A tyrosine on one of the target's helices was the landmark of this site, offering both a broad aromatic face and a hydroxyl for hydrogen bonding. Its neighbours were a mixture of threonines, hydrophobic side chains and charges. The target was a penicillinase repressor from Planctomycetota, and its partner was a minibinder of 71 residues. Every structure and outcome I describe was computed, and none was measured in an assay.

The target sequence was: MAKKPIELGEGELAVMRALWEGGPQTVRDVMNRLHERGRNVAYTTVLTFLTRLEQKGVVASDKRDTAYVYRARISRQSVTASRIKTLVDQLYDGAAAPVLLHLIEHERFTPQEIAQLRKLIQDLDSRAEDPR

The starting binder was: QLVIIRQDENGELSLRLVDGADLPARRRPGDLVLPAETVAEIREEYGDETAQRVFARMAEQHAAYEAAAAQ

Predicted structure:
Amino acid sequence: MAKKPIELGEGELAVMRALWEGGPQTVRDVMNRLHERGRNVAYTTVLTFLTRLEQKGVVASDKRDTAYVYRARISRQSVTASRIKTLVDQLYDGAAAPVLLHLIEHERFTPQEIAQLRKLIQDLDSRAEDPR
Amino acid sequence: QLVIIRQDENGELSLRLVDGADLPARRRPGDLVLPAETVAEIREEYGDETAQRVFARMAEQHAAYEAAAAQ
């Protein structure tokens, strides 16, 4: 099986976020959305990012009327999983617990999110207590 | 420093390295212009055969963009 790590640079990720948020878009639409977020990029830069993402299989395009329209082919969740795995592997030698502890210590959570986290931790304890 | 990417009537690509000072004299309507570094990065990342398909796709998309902007 060909490995499929989702390796996206900073500019490519900004384009993906524009597509996840705005749905199908032309190059100009993506450029305008990036400008609204303070990322001043030239048209050819956006075209380059979209074309590279299409070659990677993470976006697709169709010709509609007089322009091509791009859409994301992968989810934010898939990219999130890939980037977290890369972070864990690169900074923590595959140990995910330090990353989790960092997030818990430095992020705010709603009461509902805390309840869900508690449940997930309880599930982990059940699996650890049920060895062979 | 710059590469002019031009597509002829048969769909064949030509890539021409130009200095920015020479660009106005060399550029024709419809030409896609990319930094030479970008062209090199694409060739290095994908290899020559795949890179040619990428450049052709970019030229096609650029032509559509210019047609839309002319309206």

That tyrosine was the target's Tyr43. In each trial, a script made a change to the best design so far, which I call the reference. The starting binder was the first reference, and it could not be placed on the target with any confidence.

Trial 1 was M58K, in the binder's third helix, where the methionine had no contacts we could trust. Against the reference, the change was predicted to leave a poorer binder. The variant had no dependable placement either. Lysine puts a charge at the end of a flexible chain, so one possibility is that the position needed to stay hydrophobic.

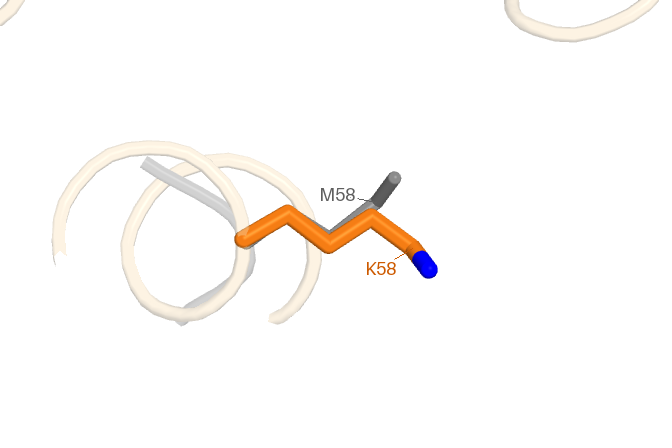
M58K, with the old binder laid onto the new pose, the old side chain gray and the new one orange; target residues, blue in close-ups, were too distant to be drawn. Only one of the repeated predictions is pictured each time, with dashes for its possible hydrogen bonds; some don't hold up in repeat predictions, and the text doesn't count them.

Trial 2, L34S, put a small polar serine in the binder's third strand, replacing a leucine whose partners were unknown. The variant lost to the reference on predicted affinity. Its position on the target remained uncertain, but leucines on strands often support a small protein's core, and serine may have weakened that support.

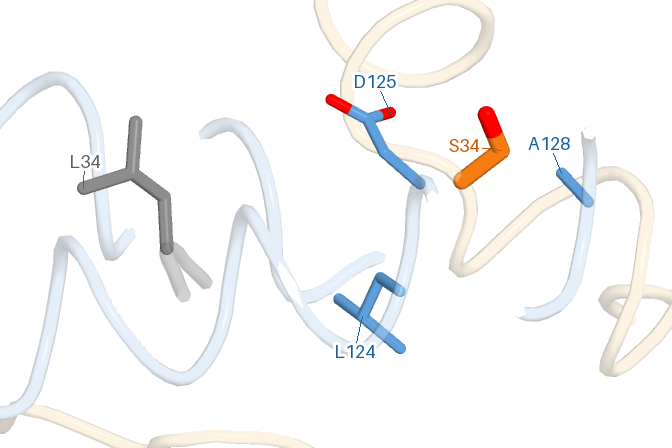
L34S, with the old binder laid onto the new pose, beside the target's Leu124, Asp125 and Ala128.

Trial 3 was L32I, on the same strand, at another leucine with no assignable contacts. Computed affinity for the target worsened. No reliable interface emerged to explain it. The two side chains are the same size, but isoleucine branches right beside the backbone, so shape may have mattered.

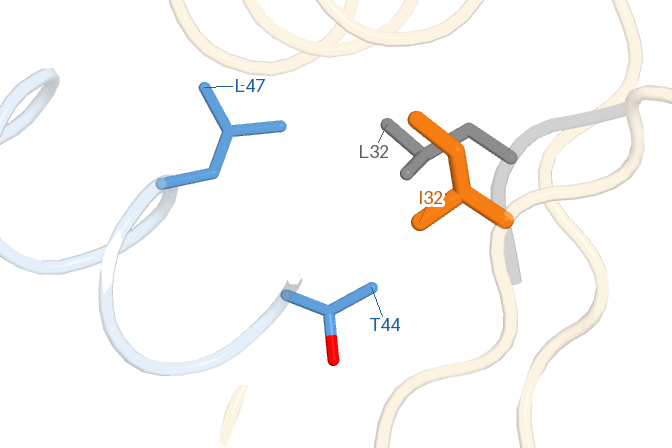
L32I in the binder, with the target's Thr44 and Leu47.

In trial 4, Y65I replaced a tyrosine of the binder's third helix, its partners also unresolved. This yielded a binder expected to grip the target less firmly than the reference did. The complex stayed uncertain, and I can only suggest that isoleucine made a poor substitute for a wide aromatic ring.

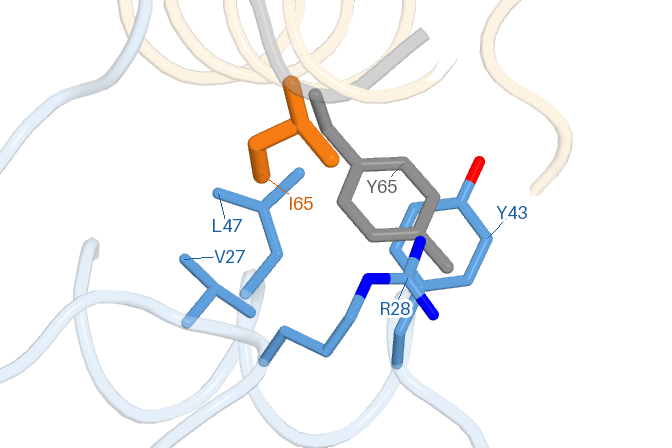
Y65I, shown with the target's Val27, Arg28, Tyr43 and Leu47.

Trial 5, Q61W, put tryptophan on that same helix, in place of a glutamine with no established contacts. The prediction was for a poorer binder than the reference. This variant had no trustworthy pose, although the added bulk or the loss of glutamine's amide could each have been a cost.

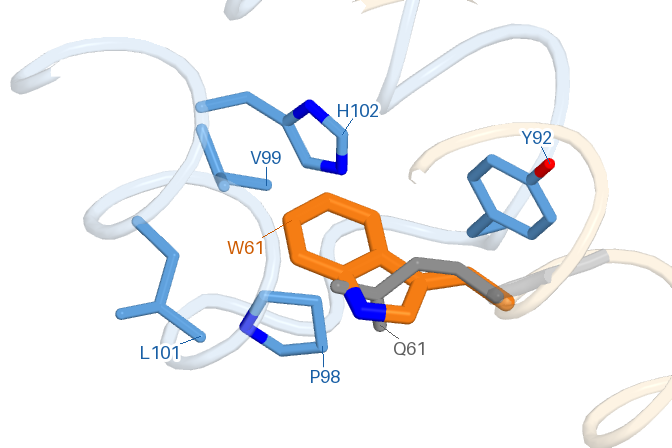
Q61W, with the old binder laid onto the new pose, among the target's Tyr92, Pro98, Val99, Leu101 and His102.

Trial 6 was Q71T, in the loop at the binder's C-terminus, where we could not tell what the glutamine touched. The variant tied with the reference on predicted affinity and was not kept. Its placement was unresolved too. Chain ends are often mobile, which may be why an exchange of polar residues mattered so little.

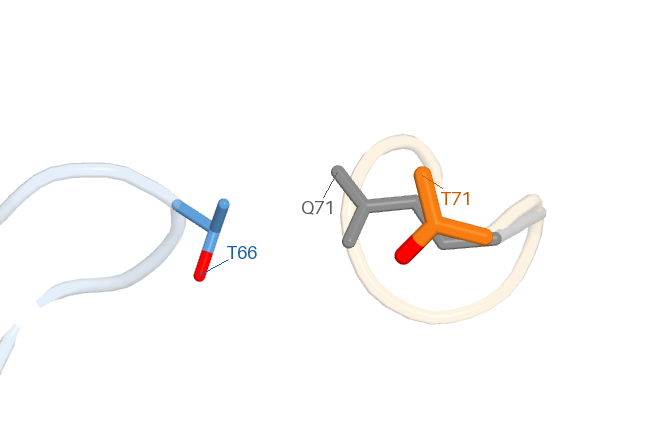
Q71T, shown with the target's Thr66.

Trial 7, Q61V, returned to the binder's Gln61, still without known partners. Modelled affinity fell below that of the reference. There was again no secure pose to inspect. Valine is much smaller than tryptophan, so excess bulk could hardly explain both results, and the missing amide seemed a likelier common cause.

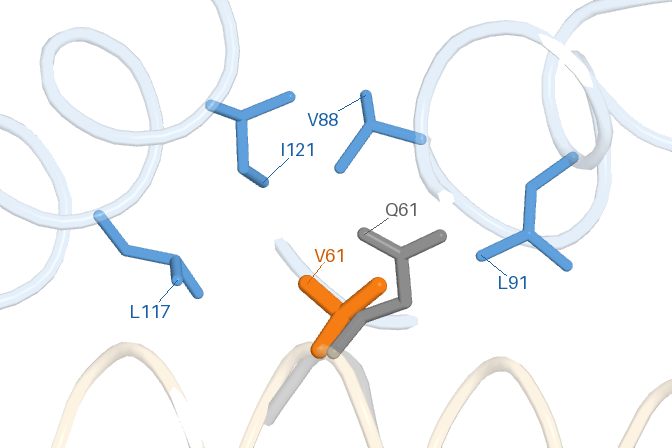
Q61V, with the old binder laid onto the new pose, near the target's Val88, Leu91, Leu117 and Ile121.

Trial 8 took us to the binder's second helix with T38H, at a threonine whose contacts were undetermined. The resulting binder was predicted to hold the target about as firmly as the reference, which stayed in place. Trading a small hydroxyl side chain for an imidazole ring did not settle the pose, so contacts offered no explanation.

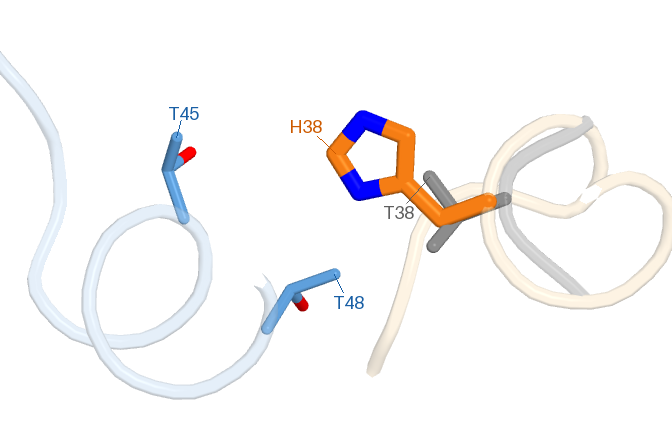
T38H, alongside the target's Thr45 and Thr48.

In trial 9, E41D shortened a glutamate on the binder's second helix, one with no reliable partner in the reference. The change was predicted to leave binding essentially unchanged, and it was not carried forward. The pose remained doubtful, but aspartate kept the negative charge, and perhaps that was enough.

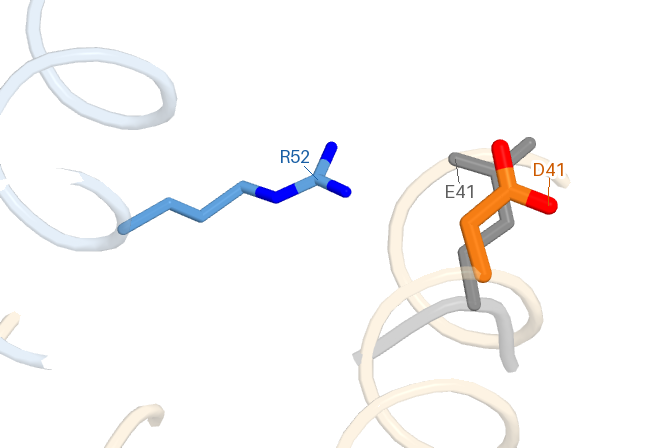
E41D, shown with the target's Arg52.

Trial 10, E41A, removed the charge from that same unplaced glutamate altogether. On computed affinity, the variant lost to the reference. It gave no dependable contacts, yet set beside the aspartate result it suggested that the charge at binder position 41 mattered more than the length of the side chain.

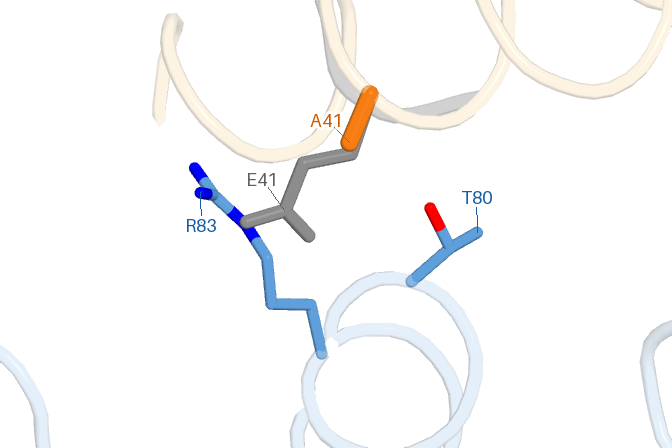
E41A, with the old binder laid onto the new pose, near the target's Thr80 and Arg83.

Trial 11 was Q61F, putting phenylalanine at the binder's Gln61, whose surroundings remained undefined. Predicted affinity for the target worsened, and the variant could not be placed with confidence. Tryptophan, valine and phenylalanine had now all fared worse than glutamine, consistent with a need for its polar amide. The starting binder was still the reference.

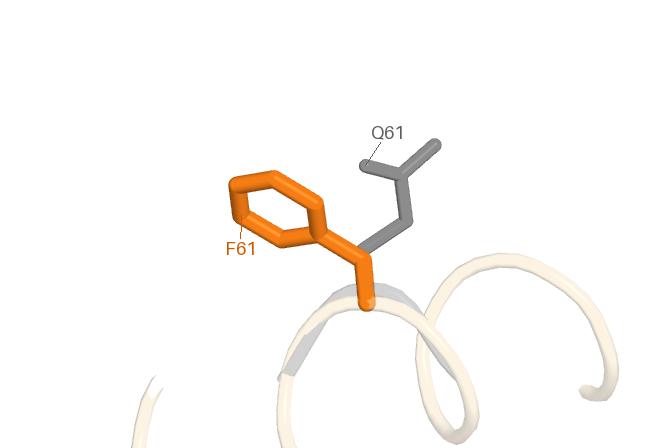
Q61F, with the old binder laid onto the new pose and no target residue near enough to be drawn.

Trial 12 was I42F, putting phenylalanine in the binder's second helix, at an isoleucine with no assignable contacts. It yielded a binder predicted to grip the target far more firmly than the reference. Now there was a confident pose, with the binder's Phe42 lying against the target's Thr48, Thr51 and Arg52. Those residues sound polar, but threonine carries a methyl group, and arginine has a hydrocarbon stem and a flat tip. Together they can make a good seat for a ring, and phenylalanine probably covered it better than the shorter isoleucine could. I42F was carried forward, and this variant became the reference.

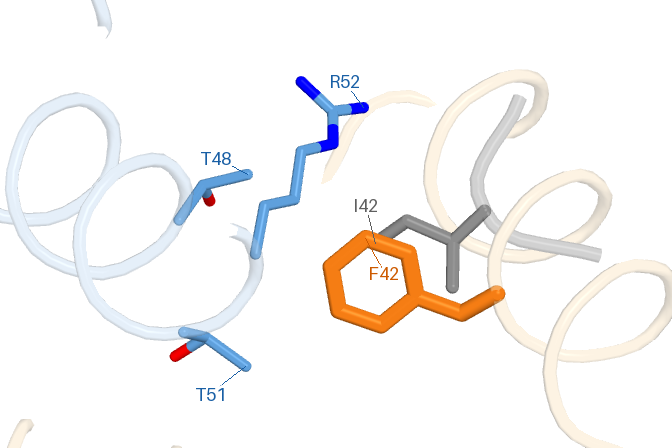
I42F, with the target's Thr48, Thr51 and Arg52.

Trial 13 was Q61R. In the new reference, the binder's Gln61 made a backbone hydrogen bond with the target's Tyr43, hydrogen bonded to its Tyr70, and nestled against its Leu47 and Tyr68. The change was predicted to leave a far poorer binder, and the confident placement was lost. Arginine can donate hydrogen bonds, but it is longer and charged, and its side chain lacks glutamine's acceptor oxygen. My reading is that this niche suited a neutral amide of just that size. That would also fit the earlier substitutions here, though they were made before there was a clear pose.

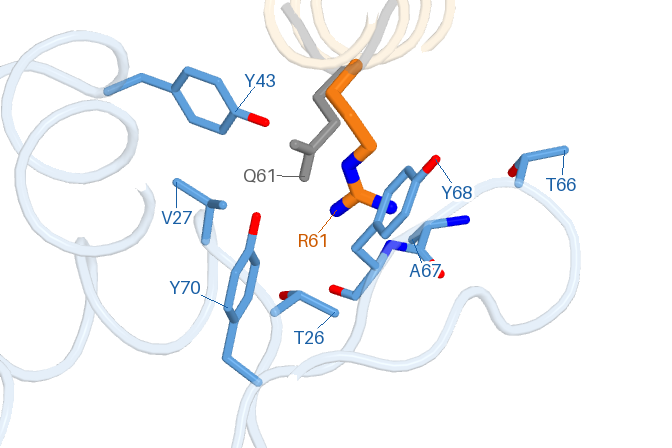
Q61R, with the variant laid onto the earlier design's pose, among target residues including Val27, Tyr43, Tyr68 and Tyr70.

Trial 14, R57I, lay a turn back along the binder's third helix. Its Arg57 formed a salt bridge with the target's Glu54, hydrogen bonded to the target's Ser61, and rested against Tyr68 nearby. The variant lost heavily to the reference on predicted affinity, and no reliable pose remained. A short, uncharged isoleucine could supply neither the salt bridge nor a side-chain hydrogen bond, which probably accounted for much of the loss.

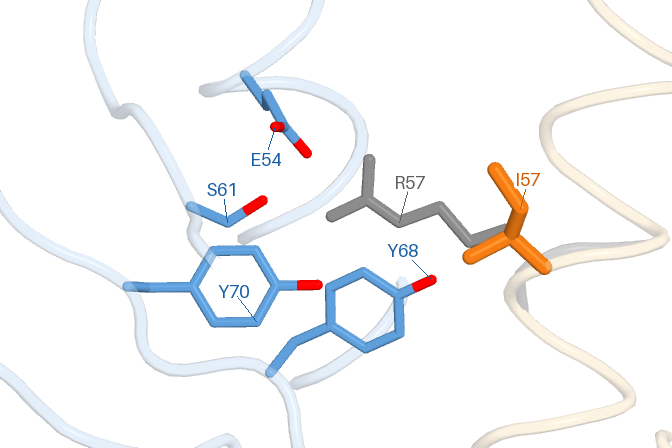
R57I, with the variant laid onto the earlier design's pose, beside the target's Glu54, Ser61, Tyr68 and Tyr70.

Trial 15 was H62F, at a histidine of the binder's third helix that leaned on our landmark, the target's Tyr43. Computed affinity dropped sharply, and the binder's placement became uncertain. Phenylalanine ordinarily sits well against tyrosine, so the old contact alone did not explain this. Histidine's smaller ring or its polar nitrogens may have been important.

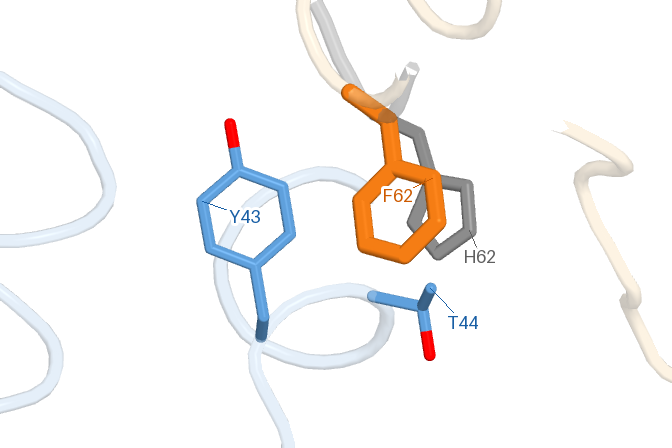
H62F, with the variant laid onto the earlier design's pose, next to the target's Tyr43 and Thr44.

Trial 16, L32T, revisited the binder's third strand, where Leu32 only grazed the target's Thr44. This gave a binder expected to hold the target far less firmly than the reference, with no trustworthy pose. So light a contact could hardly account for so large a loss. Threonine, like the isoleucine tried earlier, branches beside the backbone, and both may have disturbed packing within the binder that depended on leucine's shape.

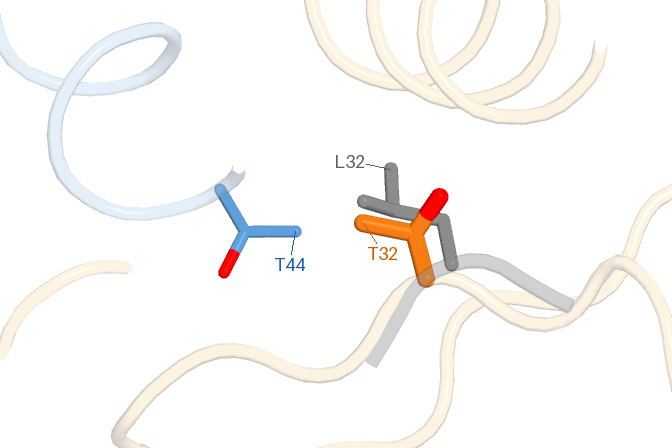
L32T, shown with the target's Thr44.

Trial 17 was V54L, in the binder's third helix, where the valine just brushed the target's Thr51 and Gln55. Against the reference, the change was predicted to leave a better binder. The binder's Leu54 now sat snugly against those same residues. Leucine reaches one carbon farther, which probably closed a gap, and it is also more comfortable in a helix than valine. The change was kept.

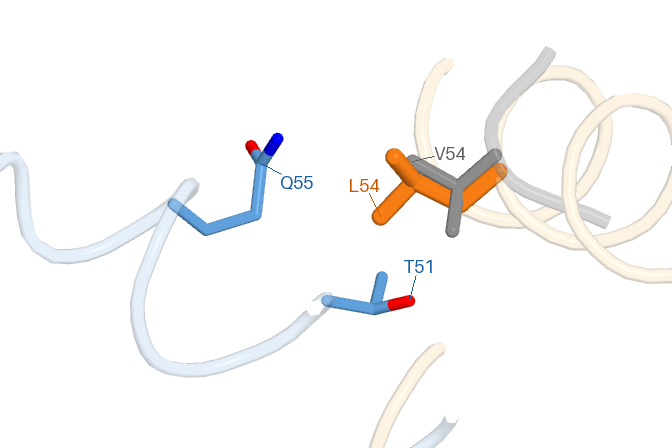
V54L, with the target's Thr51 and Gln55.

The best design overall was therefore I42F+V54L. It had a confidently modelled interface and was predicted to bind far better than the starting binder.

Its sequence was: QLVIIRQDENGELSLRLVDGADLPARRRPGDLVLPAETVAEFREEYGDETAQRLFARMAEQHAAYEAAAAQ

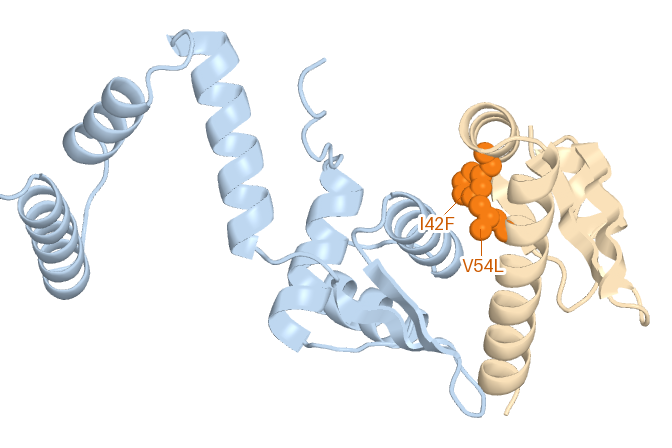
The whole final complex, with the target pale blue, the binder pale orange, and the side chains changed by I42F+V54L as orange spheres.

So what did this target want from a binder? The predictions favored hydrophobic side chains with enough reach to cover the helical surface around the target's Thr51. That meant an aromatic ring at binder position 42, which brought the largest gain, and a leucine at position 54. In the final model, the binder's Met58 extended this patch across the target's Leu47, Thr48 and Thr51, a plausible reason why lysine had fared worse there. The binder's Tyr46 lay against the target's Gln55, although no trial tested it.

Around the target's Tyr43, the predictions favored keeping the binder's glutamine at 61, with its hydrogen bonds, and its histidine at 62. They also preferred tyrosine to isoleucine at 65, where the final model had it resting on the target's Arg28 and Tyr43. Matching charges completed the interface. The binder's Arg57 paired with the target's Glu54, and the binder's Glu41 with the target's Arg52, though the evidence that aspartate could stand in came only from uncertain poses. The binder's Glu60 paired with the target's Lys63 and was never varied.

The things to avoid, on these predictions, were replacing those fitted polar residues with hydrophobic ones, putting a positive charge at binder position 58 or 61, and disturbing the binder's strand leucines at 32 and 34, which may have supported its fold. The favored binder filled out the packing over the target's threonines and kept the neighbouring hydrogen bonds and salt bridges intact.